Biochemist: The target is an acyl carrier protein from Actinomycetes.

Target sequence: MPESTTGLRERVTGIISDQFDVPSERIRPEATFADLDLDSLALIELAAVLEEELDVQVTDQSVTMNDTLGKVLELLEAKGAAS

Starting minibinder: SPYSPAYIEAKLESLISLAERVEPLVKKYLAELKEEERRLERGEGESEEELRKVRREIRRAEASIPALPEDLERKIEEFLREAREALAQ

Structural biologist: All the structures and binding outcomes here are computed rather than measured.

Biochemist: What does L15V do in the binder's first helix?

Structural biologist: It is predicted to be very harmful. L15 rests against target E52, and with valine the binder has no reliable placement. Valine is shorter and less suited to a helix, so either lost reach or a weaker helix could be responsible.

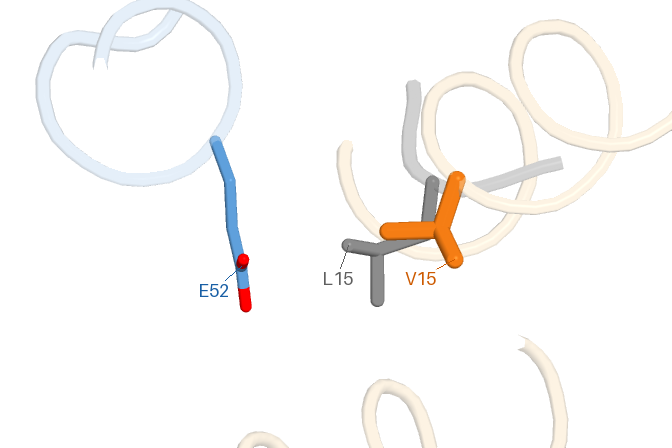
L15V laid onto the parent's pose near target E52, with the old side chain gray, the new one orange and target residues blue. Only one of the repeated predictions is pictured each time, with dashes for its possible hydrogen bonds; the text counts only contacts that most of the models share.

Biochemist: And E78K, in the second helix?

Structural biologist: The calculation strongly disfavors it. E78 has no lasting contact with the target, yet reversing its charge leaves no convincing complex. The contacts don't explain this.

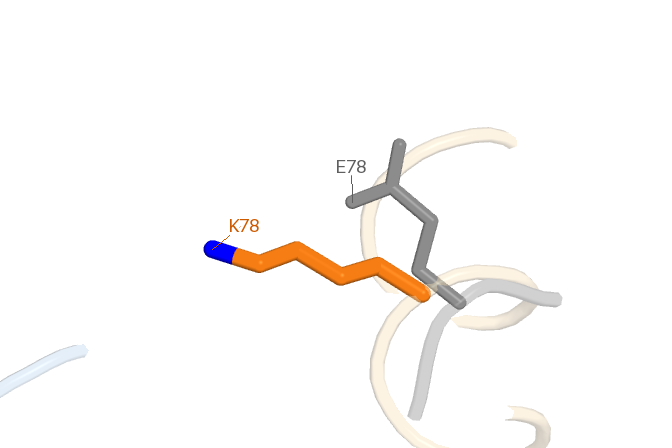
E78K laid onto the parent's pose, with no target residue near enough to draw.

Biochemist: What about K75A?

Structural biologist: It is predicted to destabilize the complex greatly. K75, in the second helix, lies against target E52 and forms a salt bridge with it. Alanine has neither the length nor the charge for that, which may be why the binding mode becomes uncertain.

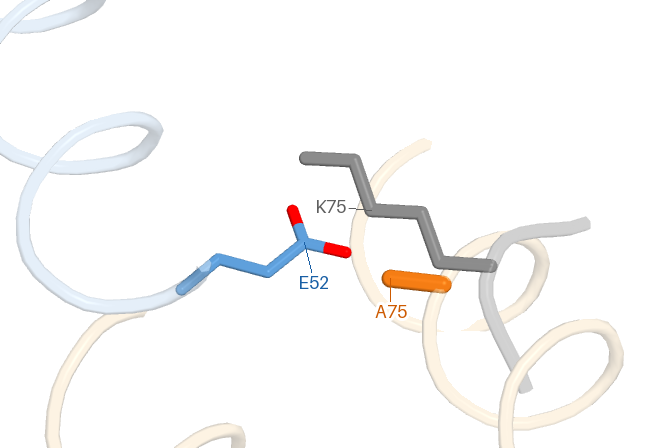
K75A beside target E52.

Biochemist: How do L25F and S64A fare together?

Structural biologist: The pair is computed to be highly unfavorable. In the parent, first-helix L25 sits against target I44 and T59, while second-helix S64 grazes target L41 and E45. The variant has no dependable pose. A bulky ring might crowd the site, but neither mutation can be blamed alone.

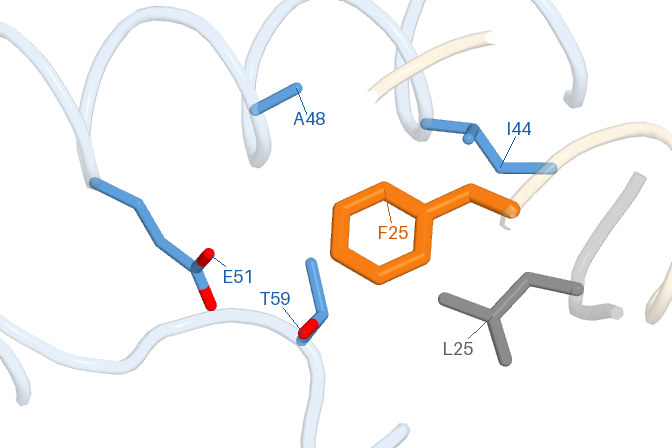
L25F among target I44, A48, E51 and T59.

Biochemist: And Y7H with R60E?

Structural biologist: They are strongly disfavored by the calculation. Y7, in the first helix, has no steady partner on the target, but R60, in the second, forms a salt bridge with target D39 and leans on target L41. No clear pose survives. Placing glutamate opposite an aspartate is the likelier cause, though Y7H may contribute.

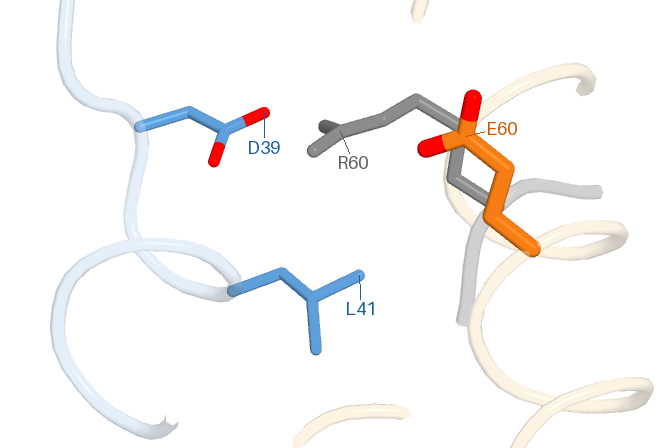
R60E laid onto the parent's pose beside target D39 and L41.

Biochemist: What happens with K11H?

Structural biologist: It is predicted to be harmful. First-helix K11 forms a salt bridge with target D55, whereas the shorter, mostly neutral histidine holds no steady contact. The binder also shifts: its L18 trades target E51 for V49, its R21 loses a hydrogen bond to target T59, and its V26 leaves target I44. The lysine may help position this parent.

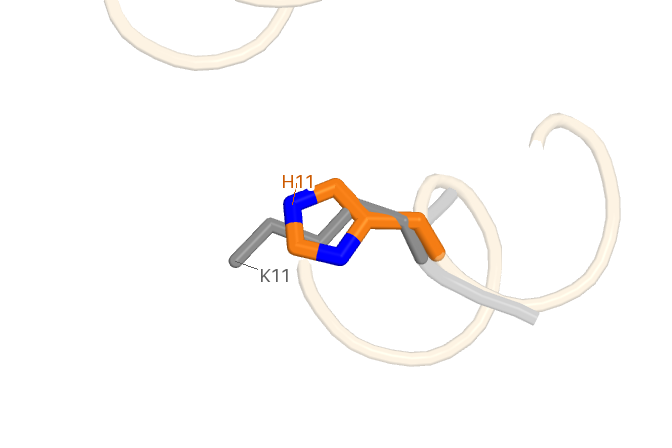
K11H with the parent laid onto the variant's pose and no target residue near enough to draw.

Biochemist: What about A61K?

Structural biologist: That is computed to be very unfavorable. A61, in the second helix, just brushes target L41, and the lysine variant cannot be placed with confidence. A long, charged side chain may fit poorly beside that hydrophobic residue.

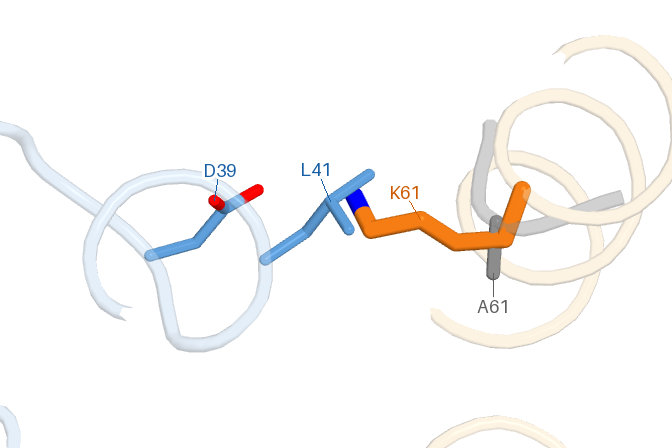
A61K laid onto the parent's pose near target D39 and L41.

Biochemist: And E57D?

Structural biologist: It is predicted to be helpful, and this variant becomes the parent. Both acids put a negative charge on the second helix near target D39. The shorter aspartate might ease the repulsion, but the contacts show no clear difference.

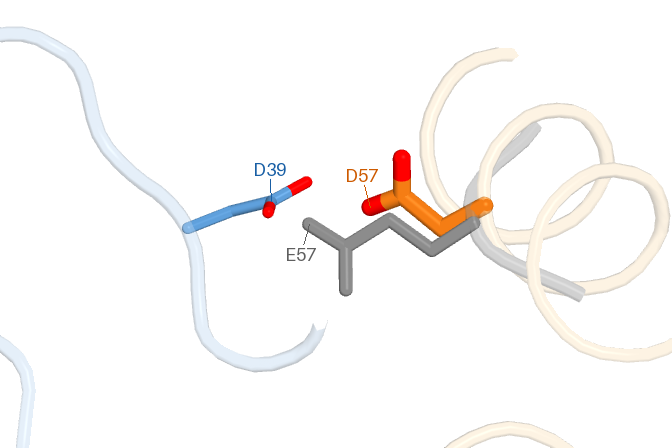
E57D beside target D39.

Biochemist: How does V22Y do?

Structural biologist: The calculation disfavors it. First-helix V22 only skims target I44, A48 and T59. Tyrosine presses against target I44 and E45, and binder K11 gains a hydrogen bond to the backbone of target E52. Those gains don't account for the outcome; perhaps the ring is costly to accommodate.

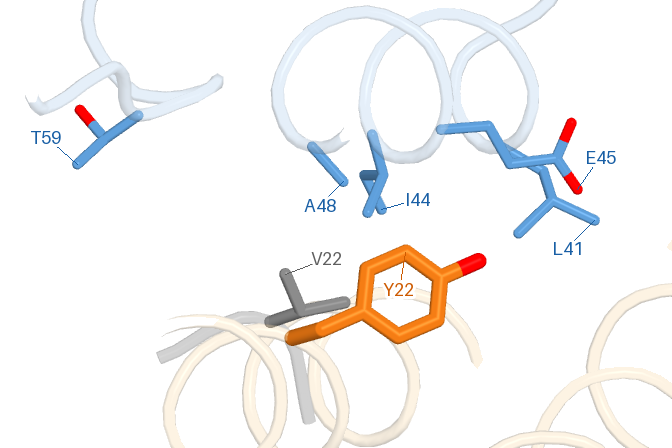
V22Y among target L41, I44, E45, A48 and T59.

Biochemist: What about P24A with Y29L?

Structural biologist: Together they are predicted to stabilize the complex, and both join E57D in the parent. Y29 lies against target S40 and L41; leucine keeps those contacts and adds target I44, a good hydrophobic match. Position 24 makes no steady contact either way, though replacing proline could firm up the first helix, where both mutations sit. Either could supply the gain.

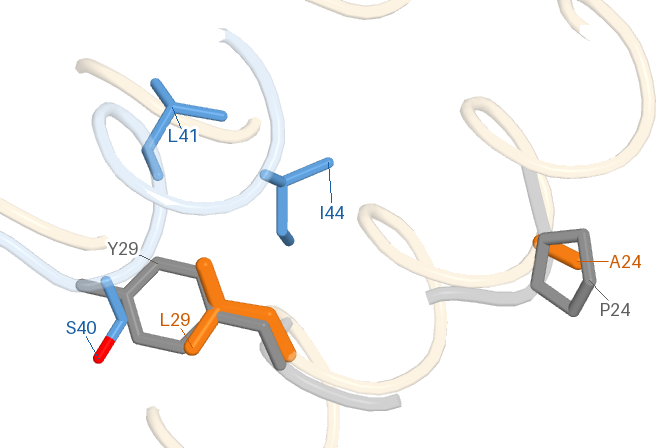
Y29L and P24A, with target S40, L41 and I44.

Biochemist: What does R21M do?

Structural biologist: It is computed to be unfavorable. From the first helix, R21 makes a salt bridge with target E51 and a hydrogen bond to target T59. Methionine still touches that threonine but makes neither polar interaction, suggesting that packing alone is a poor substitute.

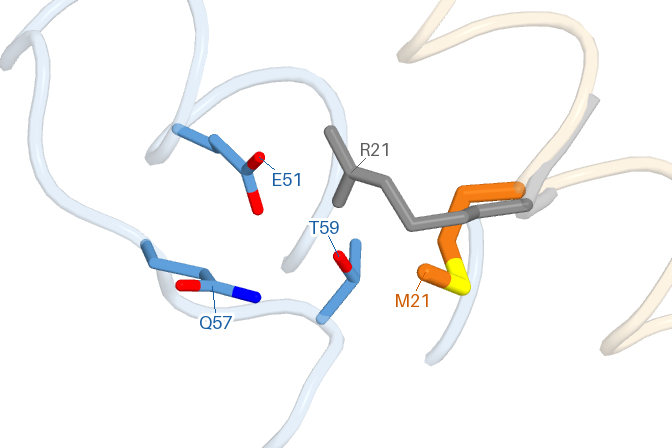
R21M near target E51, Q57 and T59.

Biochemist: And R21K?

Structural biologist: That is predicted to be harmless, with no real gain, so the parent keeps arginine. Lysine preserves the salt bridge to target E51 without the hydrogen bond to target T59, and binder L18 picks up target E52. Set beside methionine, this suggests that positive charge is what matters most here.

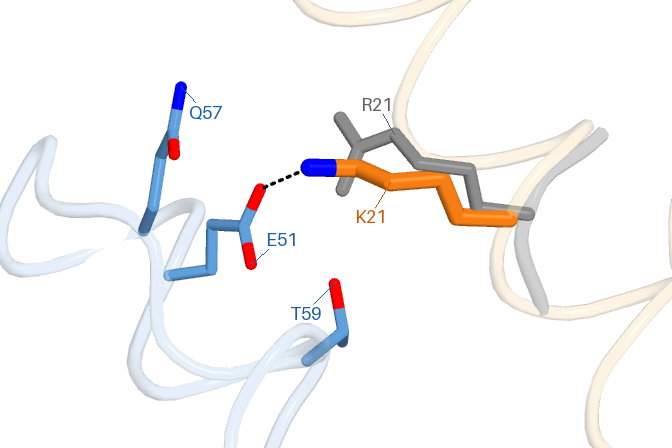
R21K near target E51, Q57 and T59.

Biochemist: How about L29R?

Structural biologist: It is predicted to destabilize the complex severely. Arginine keeps leucine's contact with target I44 but loses target S40 and L41. That L41 now meets binder A61 instead of binder S64, which rests on it in the parent. A charged group probably suits this largely hydrophobic patch badly.

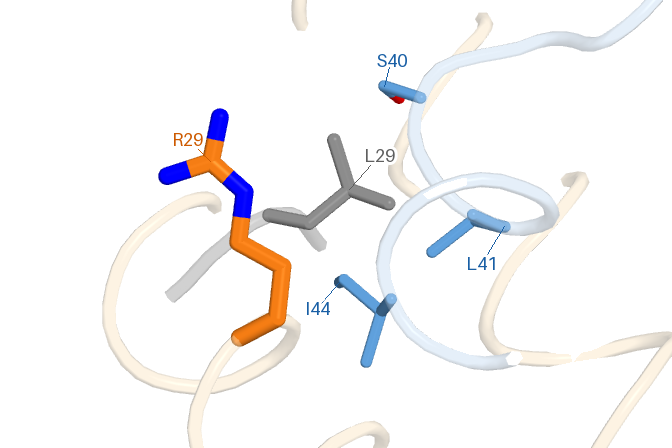
L29R beside target S40, L41 and I44.

Biochemist: What about D57Q with S64V?

Structural biologist: The pair is computed to be about neutral, and neither is kept. Glutamine removes the like charge near target D39, lies against target D39 and L41, and hydrogen bonds to the backbone of target S40 and L41. Valine touches target L41 as serine does. The added contacts bring no net benefit, though the two mutations could offset each other.

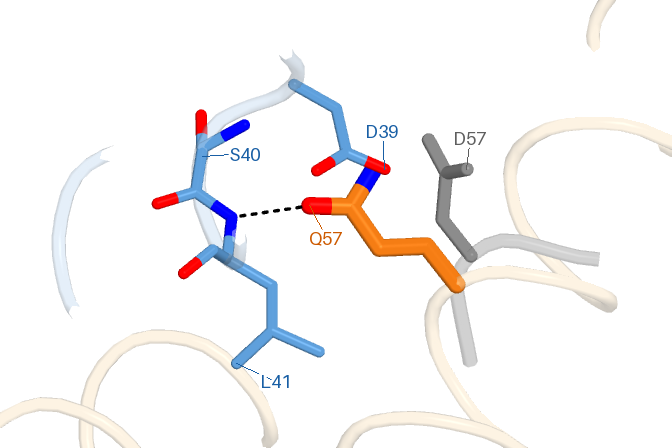
D57Q beside target D39, S40 and L41.

Biochemist: And L29Q?

Structural biologist: It is disfavored by the calculation. Glutamine retains target S40 but gives up target L41 and I44. As with arginine, a polar side chain seems less able than leucine to cover both hydrophobic residues.

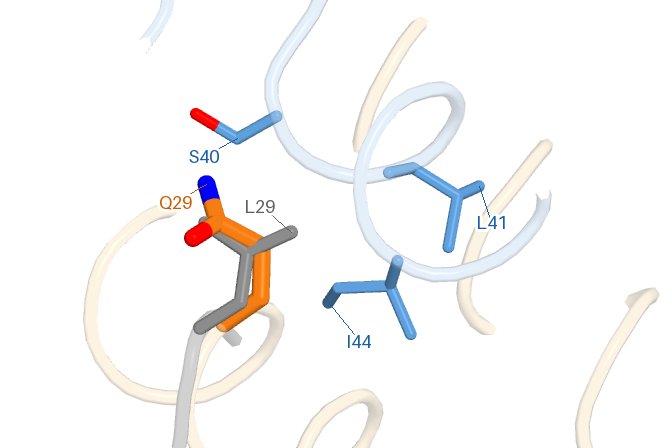
L29Q beside target S40, L41 and I44.

Biochemist: What happens with L15F?

Structural biologist: It is predicted to be harmless but no improvement, so leucine stays. In this parent L15 only grazes target E52, and phenylalanine does the same. Given valine's result in the starting design, the position may need some length, or a side chain that doesn't branch next to the backbone.

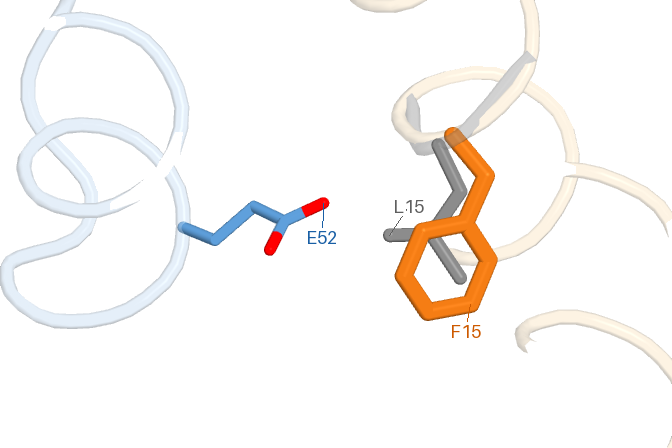
L15F beside target E52.

Biochemist: And D57P?

Structural biologist: The calculation neither favors nor disfavors it, and the parent stands. Proline removes the like charge and makes only glancing contact with target D39. Binder R60 gains a salt bridge to target E45, while binder S64 loses its contact with target L41, so the changes may cancel.

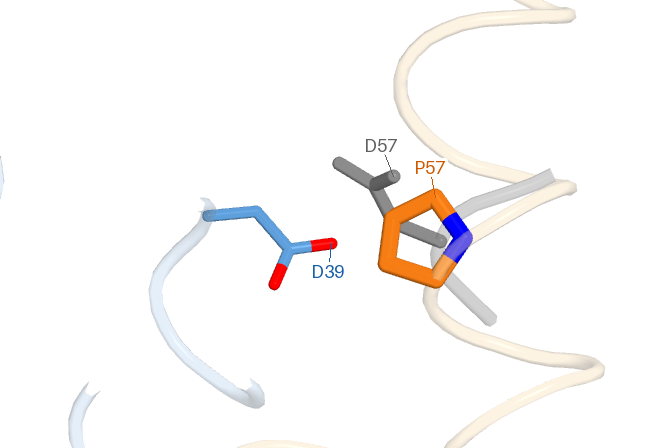
D57P beside target D39.

Biochemist: Which design comes out best overall?

Structural biologist: The one carrying P24A, Y29L and E57D. The calculation strongly favors it over the start, and its interface is predicted with confidence.

Final sequence: SPYSPAYIEAKLESLISLAERVEALVKKLLAELKEEERRLERGEGESEEELRKVRRDIRRAEASIPALPEDLERKIEEFLREAREALAQ

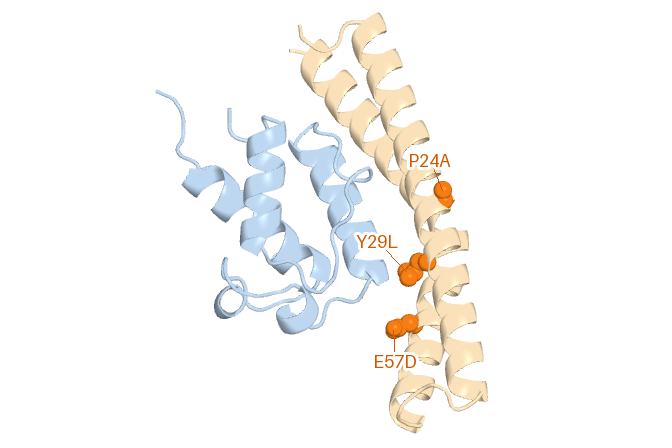
The whole final complex, with the target pale blue, the binder pale orange and the side chains changed by P24A, Y29L and E57D as orange spheres.

Biochemist: So what does this target want from a binder?

Structural biologist: The predictions favor a hydrophobic center flanked by positive charges. On the binder's first helix, L25, V26 and L29 together cover target L41 and I44, while L18 lies on target A48 and E51. Medium-sized aliphatic side chains appear to suit this surface, and binder S64 adds a contact with target L41 from the second helix. Around them, binder R21, R60 and K75 pair with target E51, D39 and E52 respectively, and lysine serves about as well at position 21.

The calculation argues against removing or reversing those charges. It also disfavors arginine or glutamine at binder position 29, tyrosine at 22, lysine at 61 and valine at 15. At 57, near target D39, it prefers aspartate to glutamate and tolerates the uncharged replacements tried. Positions outside the final contacts deserve care too, since K11H and especially E78K are predicted to harm the starting design. Extra contacts alone do not guarantee stronger predicted binding.